User: The target is a transcriptional repressor from an unclassified Candidatus Saccharibacteria; the sequence may be only one domain of it.
Target sequence: MHYKTLKALLKKEGASLTSPRKIVFDLLLNQKPQSMQVLIERAKTKIDRASVYRTMELFERLGIVNRLNIGWKYKFELSDVFQAHHHHFHCANCGTTFNLKPNSMLETMIDSVAAKSGFSPRGHQLEVYGLCADCHRRTIK
Starting binder sequence: GPFERRLRFYLAMRDLVRRDRGLSRSQQQDIMFDLMFELFYSMMDEIRREARREGRREPSRRVREMDEEAMRVFEEMERAFRRDFLARR

Predicted starting complex, target first:
Amino acid sequence: MHYKTLKALLKKEGASLTSPRKIVFDLLLNQKPQSMQVLIERAKTKIDRASVYRTMELFERLGIVNRLNIGWKYKFELSDVFQAHHHHFHCANCGTTFNLKPNSMLETMIDSVAAKSGFSPRGHQLEVYGLCADCHRRTIK
Amino acid sequence: GPFERRLRFYLAMRDLVRRDRGLSRSQQQDIMFDLMFELFYSMMDEIRREARREGRREPSRRVREMDEEAMRVFEEMERAFRRDFLARR
Repeated sequence: MHYKTLKALLKKEGASLTSPRKIVFDLLLNQKPQSMQVLIERAKTKIDRASVYRTMELFERLGIVNRLNIGWKYKFELSDVFQAHHHHFHCANCGTTFNLKPNSMLETMIDSVAAKSGFSPRGHQLEVYGLCADCHRRTIK
Repeated sequence: GPFERRLRFYLAMRDLVRRDRGLSRSQQQDIMFDLMFELFYSMMDEIRREARREGRREPSRRVREMDEEAMRVFEEMERAFRRDFLARR
């Protein structure tokens, strides 16, 4: 449960944890990345569309939510403040998104490359686009 | 109103995207939905900047009217999106 941290982030910008904000946060918790359309559909019996849009704008601005660019579509997930850091594979054909398990060798490599460039990273997102096994199998001739 | 240009931009882009033979229907939908989303964020950002500039505890009539206009523009874009790119029930 992350409501203490959520309240603290909101308070830094003069915002409070209202019912719509709690509802949207709960819809993002323990979820794979979701489109805005999916979030609106899941929230529709509780809050209106505009409230979801307003909340997501606030959450993205405050670093509560990360936006992912997956092909031509935005998807959203909670930031590393609220969940373990991870990366994604995206199937360009069926749209399935896979979470890569944490990989310390990969993280060390990213840090090493940044250090060699004199850069001090404050975060990163790695998104890989391709075909899942099922879709790849369908294209093998 | 203060956000009419955003609506005009949305509609102009809709016409270009719908006519682009290199885009699938799914790509057209995703592009236009995400544009509508970006324009909504842009309107919210402008309202927030105006409210900060005024420095009031409560939103002024002008800021409230900007918010109402933003909602009207958003609803118009969303209606157009559903009509032009979705077969909704």
Structures and outcomes alike are computed: the complexes are models, and every verdict on binding is a prediction made from them, not a measurement. I'll call the best design so far the template. The first variant carries p.Glu78Asp. Is that swap predicted to tighten or loosen the grip on the target?

Advisor: Tighten it, by a large predicted margin, so Asp78 joins the template. Position 78 is in the binder's third helix. The starting design has no settled placement on the target, so there are no earlier contacts to compare. In the new model, Asp78 rests against the target's Arg49 and forms a salt bridge with it. Opposite charges suit each other here, but glutamate carries the same charge, so the contacts don't say why the shorter acid does better.

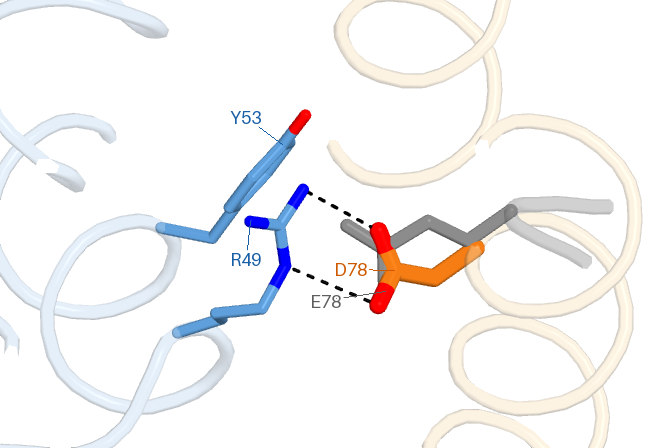
Close-up of p.Glu78Asp, with the old side chain in gray, the new one in orange and the target's Arg49 and Tyr53 in blue. Dashes in these pictures mark polar contacts in a single prediction; the text follows the consensus of the predictions, so the two can differ.

User: Next is p.Asp67Asn, also in the third helix. Does it reduce the binder's predicted affinity for the target?

Advisor: Yes, it is predicted to reduce it greatly, and the template keeps Asp67. In the template, that aspartate makes a salt bridge with the target's Arg54. Asparagine is almost the same size but has no charge, and with it the model no longer settles on a way to dock. The likely reason is the missing negative charge opposite an arginine.

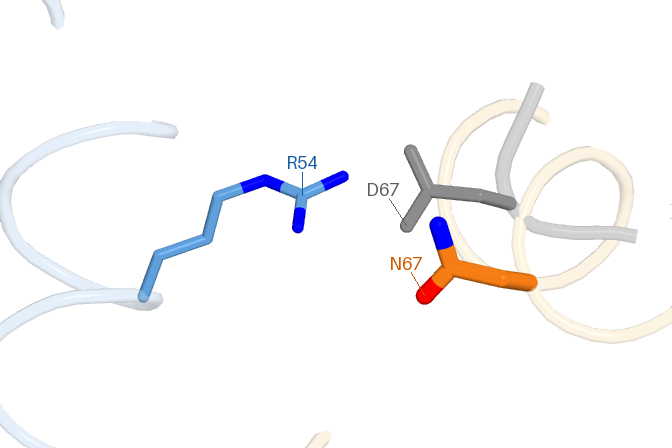
Close-up of p.Asp67Asn, with the target's Arg54.

User: Take a double variant, p.Tyr41Phe with p.Asp67Ser. Is the pair expected to improve binding, or is it a liability?

Advisor: It's a liability, and a large one by prediction; the template is unchanged. Tyr41, in the binder's second helix, lies against the target's Glu57 and Glu60 and hydrogen-bonds to Glu60. Phenylalanine removes the hydroxyl, while serine at 67 removes the charge that faces the target's Arg54. No dependable complex remains. Losing the charge at 67 probably matters, as it seems to with asparagine, but this pair can't show what the swap at 41 does alone.

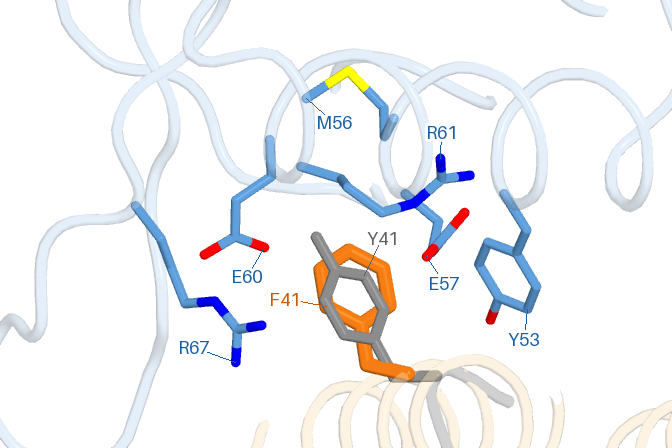
Close-up of p.Tyr41Phe, with the target's Tyr53, Met56, Glu57, Glu60, Arg61 and Arg67.

User: Now three swaps together: p.Phe40Tyr, p.Asp67Tyr and p.Phe74Val. I would like to ask, if you don't mind, whether they are predicted to be bad news for the binder's hold on the target.

Advisor: Yes, very bad news in the predictions, and none of the three is kept. In the template, Phe40 on the second helix touches the target's Tyr53 and Arg54, and Phe74 on the third sits against Arg49, Ala50 and Tyr53. The variant adds a hydroxyl at 40, trims an aromatic ring to a small side chain at 74, and again strips the charge from 67. The modelled interface is lost. The uncharged residue at 67 is a likely contributor, but the three effects can't be separated.

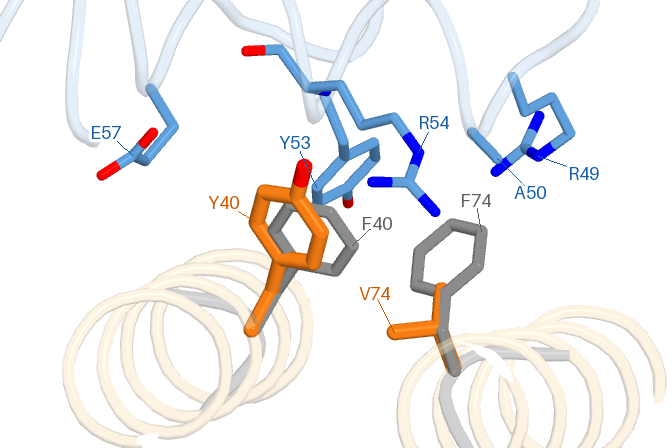
Close-up of p.Phe40Tyr and p.Phe74Val, with the variant laid onto the earlier design's pose and the target's Arg49, Ala50, Tyr53, Arg54 and Glu57 shown.

User: Describe the predicted binding consequence of p.Phe33Glu.

Advisor: Improvement. It is a clear predicted gain, and Glu33 enters the template. Phe33, in the second helix, lies against the target's Met36, Gln37, Ile40 and Tyr53. Glutamate gives up the contacts with Ile40 and Tyr53 but stays against Met36 and Gln37. It also hydrogen-bonds to the backbone of Gln37 and forms a salt bridge with Lys73. A plausible reading is that these polar and charged partners suit an acid better than a greasy ring.

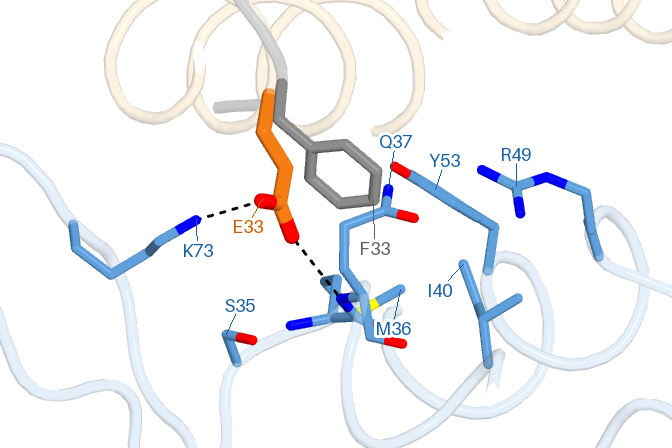
Close-up of p.Phe33Glu, with the target's Ser35, Met36, Gln37, Ile40, Arg49, Tyr53 and Lys73.

User: True or false: with p.Phe40Met, p.Phe81Leu and p.Arg82Asn together, the binder is no longer predicted to bind the target as well as the template.

Advisor: True; it is predicted to bind far less well, and the template stands. Met40 still meets the target's Tyr53 but loses Arg54. At 81, in the third helix, a slight brush with Gln37 and Arg49 shrinks to Gln37 alone. At 82, the arginine lying along the target's Arg49 gives way to an asparagine that hardly reaches it. Glu33 also drops its hydrogen bond to the backbone of Gln37, while the binder's Met36 gains contact with Tyr53. Losing the flat ring at 40 may hurt, but three swaps at once leave the cause open.

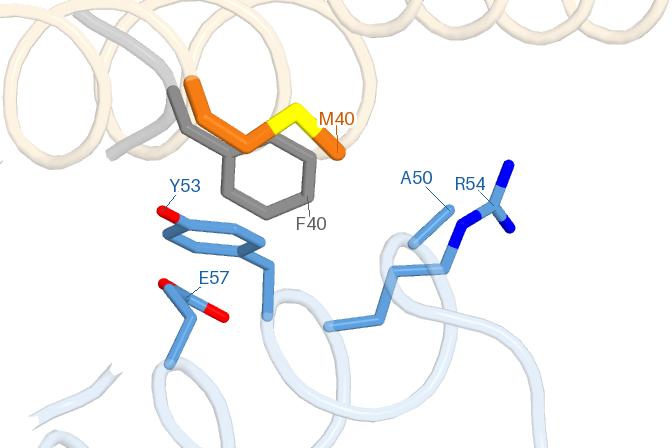
Close-up of p.Phe40Met, with the target's Ala50, Tyr53, Arg54 and Glu57.

User: Would p.Glu33Lys, p.Met44Leu and p.Phe81Ala, made together, be expected to tighten or loosen the grip on the target?

Advisor: Loosen it, by a large predicted margin; all three are dropped. Glu33 has its links to Gln37 and Lys73, and Met44, also in the second helix, rests on the target's Glu57. In the variant, none of the three new side chains keeps a steady contact, and the binder docks differently. Lysine at 33 would bring a positive charge towards the target's own Lys73, which may be part of the problem, though the trio doesn't isolate it.

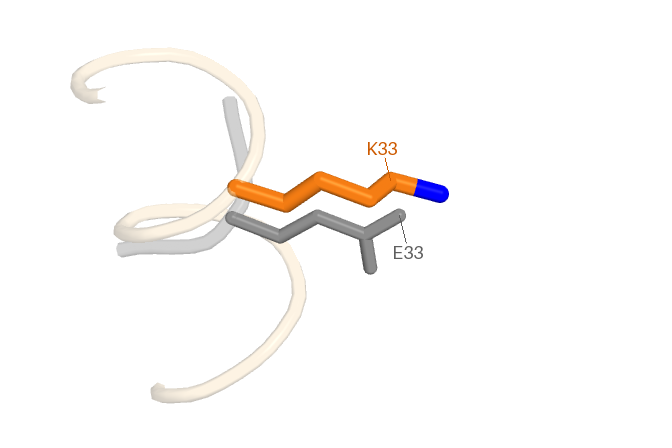
Close-up of p.Glu33Lys, with the old binder laid onto the new pose and no target residue close enough to be drawn.

User: Does p.Arg48Met reduce the binder's predicted affinity for the target?

Advisor: Yes, it is predicted to reduce it greatly, so Arg48 stays. This second-helix arginine forms a salt bridge with the target's Glu57 and lies against Arg61, despite sharing that residue's positive charge. Methionine keeps only a faint touch on Arg61, and the modelled pose shifts. The surroundings are charged, so a nonpolar side chain is probably a poor match.

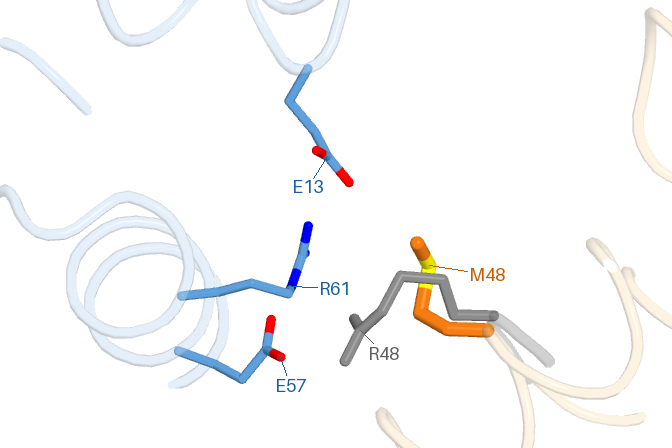
Close-up of p.Arg48Met, with the target's Glu13, Glu57 and Arg61.

User: Consider p.Asp30Leu, p.Phe81Gln and p.Arg82Asp as a set. Is it predicted to improve binding, or is it a liability?

Advisor: It's a liability, again with a large predicted drop, and the template is untouched. Asp30, near the start of the second helix, touches the target's Trp72 and Lys73 and forms a salt bridge with Lys73. Leu30 leans on Asn69 instead. Gln81 only grazes Lys73, and Asp82 picks up a salt bridge with that same lysine. Meanwhile, Glu33 and Asp34 lose hydrogen bonds to the backbone of Gln37 and Tyr74. One new salt bridge evidently doesn't make up for the rearrangement, but no single swap can be blamed.

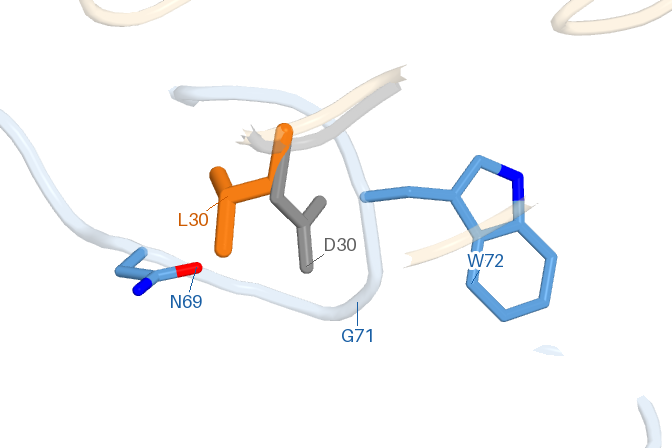
Close-up of p.Asp30Leu, with the old binder laid onto the new pose and the target's Asn69, Gly71 and Trp72 shown.

User: I would like to ask, if you don't mind, whether p.Arg48His is predicted to be bad news for the binding.

Advisor: No, neither good nor bad: the prediction is about level, and the template keeps its arginine. His48 gives up the salt bridge with the target's Glu57 but still rests against Arg61. Elsewhere, Phe40 gains contact with Glu57 while Ile31 loses Trp72. That salt bridge therefore doesn't look essential by itself. Histidine is polar, unlike methionine, which may be why this charged spot tolerates it.

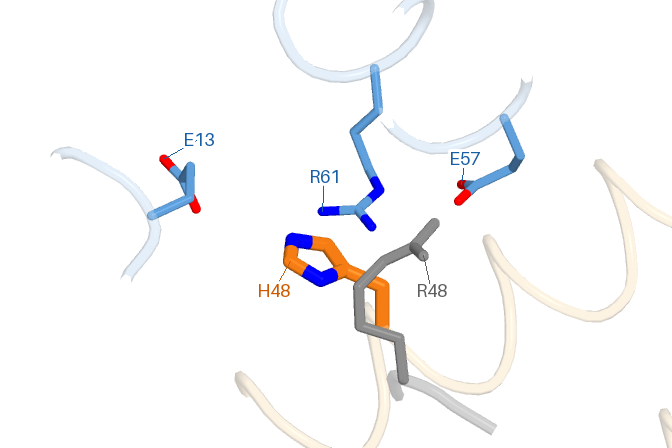
Close-up of p.Arg48His, with the target's Glu13, Glu57 and Arg61.

User: What is the predicted binding consequence of p.Phe40His?

Advisor: Decline. The predicted loss is large, and Phe40 remains in the template. What's striking is how little the contacts change: His40 still lies against the target's Tyr53 and Arg54, and the binder's Met44 and Met71 even gain contact with Arg54 and Ala50. The contact list doesn't explain the drop. One tentative inference is that histidine, though aromatic, is too polar for this spot.

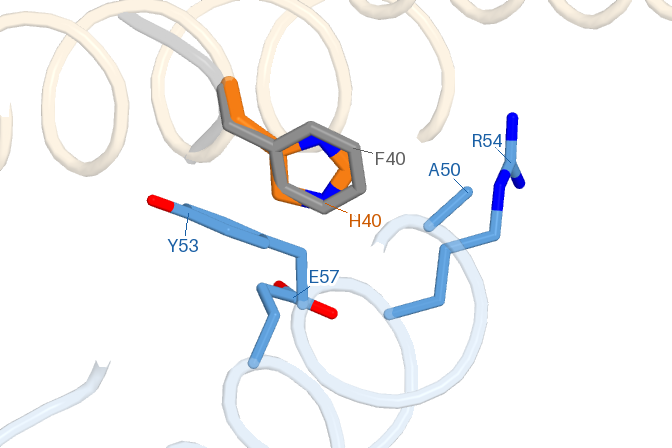
Close-up of p.Phe40His, with the target's Ala50, Tyr53, Arg54 and Glu57.

User: True or false: with p.Phe81Tyr, the binder is no longer predicted to bind the target as well as the template.

Advisor: False; it is predicted to bind about equally well, though the swap isn't carried forward. Both the old ring and the new one only skim the target's Gln37 and Arg49. Ile31 loses its contact with Trp72, with no clear cost. A side chain that touches so little probably has little influence.

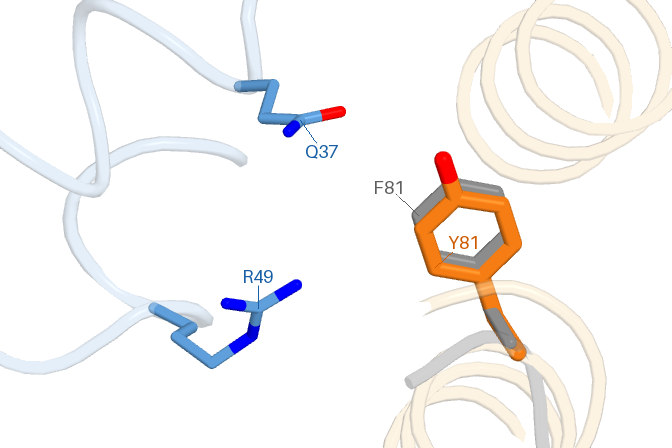
Close-up of p.Phe81Tyr, with the target's Gln37 and Arg49.

User: At the same position, would p.Phe81Met be expected to tighten or loosen the grip on the target?

Advisor: Neither, likely; the prediction is again about even, and Phe81 stays. Met81 has no lasting contact with the target, while Tyr41 gains a hydrogen bond to the backbone of Glu57. With tyrosine and methionine both roughly neutral, position 81 looks like a tolerant edge of the interface.

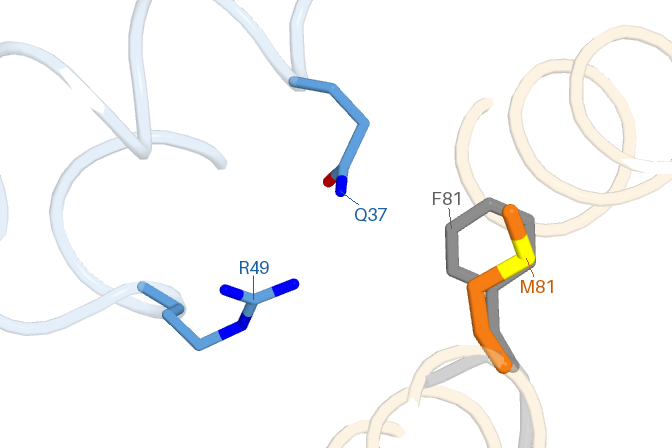
Close-up of p.Phe81Met, with the target's Gln37 and Arg49.

User: Does the pair p.Asp30Asn and p.Asp34Asn reduce the binder's predicted affinity for the target?

Advisor: No, it is predicted to raise it clearly, and both asparagines join the template. Asp30 loses its salt bridge with the target's Lys73, though Asn30 still rests against that lysine. Asp34 hydrogen-bonds to the backbone of Tyr74; Asn34 does so to the backbone of Trp72 and keeps touching Tyr74. Glu33 trades its own salt bridge with Lys73 for a hydrogen bond to Gln37, and Tyr41 gains one to the backbone of Glu57. Losing two salt bridges makes the gain surprising. Neutral, polar side chains may suit the exposed backbone here, but the contacts don't settle it, nor do they divide the credit.

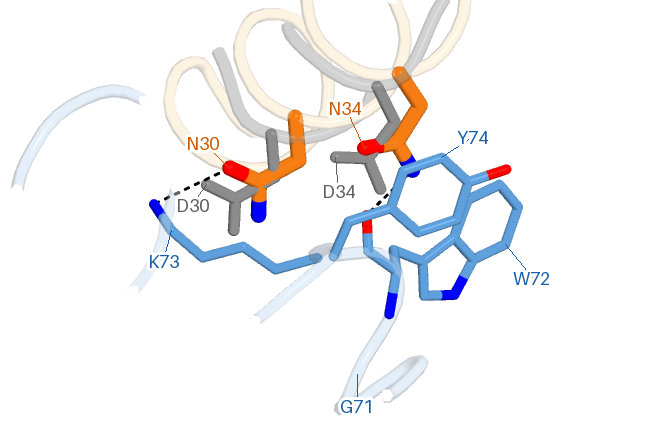
Close-up of p.Asp30Asn and p.Asp34Asn, with the target's Gly71, Trp72, Lys73 and Tyr74.

User: Now p.Phe37Trp, p.Tyr41Val and p.Glu69Asp arrive together. Are they predicted to improve binding, or are they a liability?

Advisor: They improve it, by a clear predicted step, and all three enter the template. Phe37, in the second helix, already touches the target's Met36, Tyr53, Arg67, Tyr74 and Phe76. Trp37 keeps all of those and adds Met56, Glu57 and Glu60. Val41 gives up tyrosine's hydrogen bonds and keeps only a contact with Glu57, while position 69, in the third helix, meets nothing before or after. Tryptophan's larger aromatic surface is the likeliest source of the gain, but the swaps aren't tested apart.

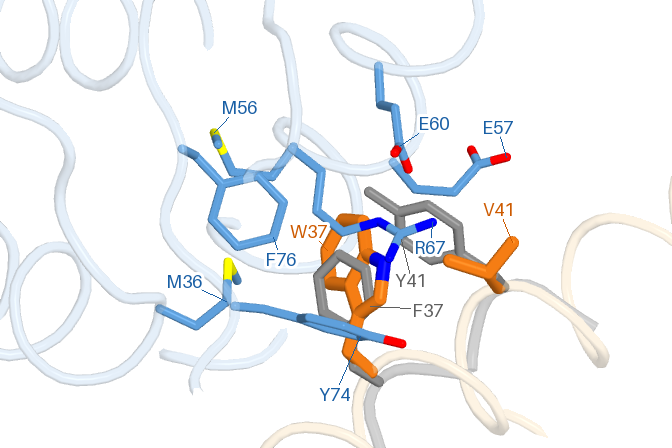
Close-up of p.Phe37Trp and p.Tyr41Val, with the target's Met36, Met56, Glu57, Glu60, Arg67, Tyr74 and Phe76.

User: I would like to ask, if you don't mind, whether p.Phe40Leu is predicted to be bad news for the binder's hold on the target.

Advisor: Yes, it's bad news: a plain predicted loss, and the template keeps Phe40. The phenylalanine now touches the target's Tyr53, Arg54 and Glu57, whereas Leu40 reaches only Tyr53. Phe74 also loses Arg49, though Glu33 gains a hydrogen bond to Gln37. Leucine is nonpolar too, so greasiness alone seems not to be enough; the broad ring probably matters.

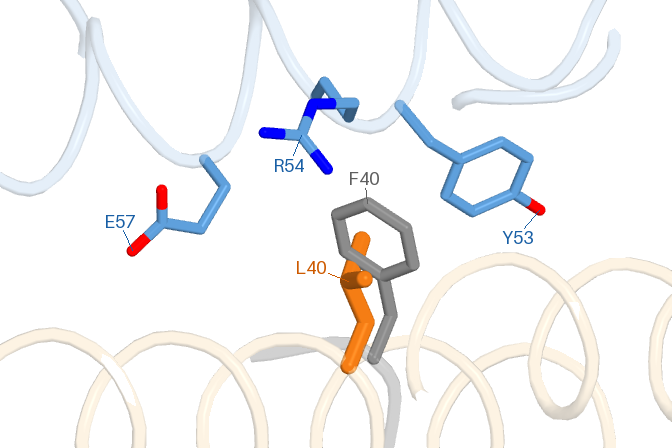
Close-up of p.Phe40Leu, with the target's Tyr53, Arg54 and Glu57.

User: Describe the predicted binding consequence of p.Asn34Gly with p.Phe40Asp.

Advisor: Decline. It is a large one by prediction, and neither swap is kept. Asn34 hydrogen-bonds to the backbone of the target's Trp72 and Tyr74, and glycine has no side chain to do that. Asp40 replaces an aromatic ring with a small charged group. The model finds no reliable complex. Both changes could plausibly hurt, and the pair doesn't show which weighs more.

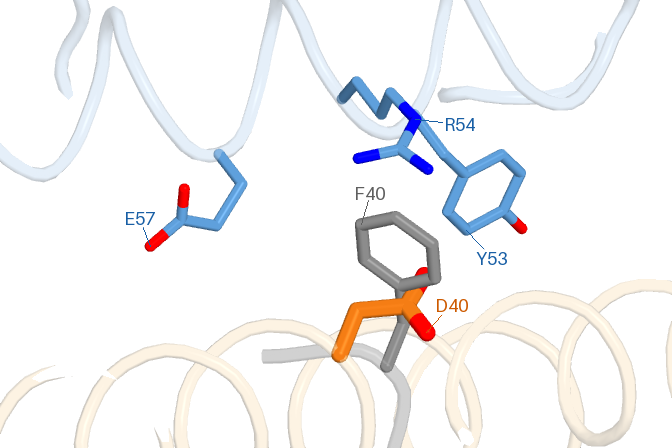
Close-up of p.Phe40Asp, with the variant laid onto the earlier design's pose and the target's Tyr53, Arg54 and Glu57 shown.

User: Which design stands as the best overall?

Advisor: The template as it stood after p.Phe37Trp, p.Tyr41Val and p.Glu69Asp joined it. It also carries p.Asp30Asn, p.Phe33Glu, p.Asp34Asn and p.Glu78Asp, and is predicted to bind far better than the starting design.
Final binder sequence: GPFERRLRFYLAMRDLVRRDRGLSRSQQQNIMENLMWELFVSMMDEIRREARREGRREPSRRVREMDEDAMRVFEEMDRAFRRDFLARR

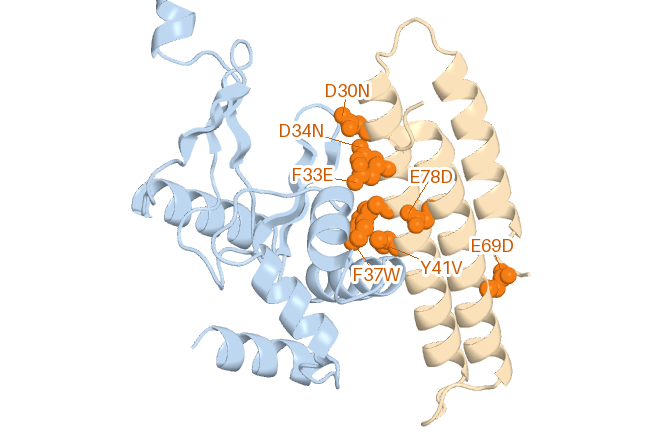
The whole final complex, with the target in pale blue, the binder in pale orange and the side chains that differ from the start as orange spheres.

User: So what does this target want from a binder?

Advisor: The predictions favor a second helix with an aromatic core and polar contacts around it, backed by acids on the third helix. At 40, they favor phenylalanine: leucine and histidine each lose on their own, and tyrosine, methionine and aspartate appear only in losing groups. At 37, a large aromatic looks best, with tryptophan favored over phenylalanine, though its gain comes in company. Phe74 fills a similar role against the target's Arg49, Ala50 and Tyr53, but its one replacement, valine, is never tested alone.

The target's arginines call for acids. Asp67 faces Arg54, and even neutral asparagine is predicted to be very costly there. Asp78 faces Arg49 and is favored over glutamate. Position 48 needs a polar side chain: arginine and histidine come out about level, while methionine does badly.

Around the target's Gln37 and the stretch from Trp72 to Tyr74, side chains that can hydrogen-bond are favored. Glutamate beats phenylalanine at 33, and asparagines at 30 and 34 beat aspartates as a pair. Position 81 is forgiving, at least for tyrosine and methionine.

What to avoid, then, is removing the charge at 67, shrinking the ring at 40 or making it more polar, and placing a greasy side chain at 48. Lysine at 33, leucine at 30 and glycine at 34 also look risky, but each was tried only alongside other swaps, so those warnings are weaker.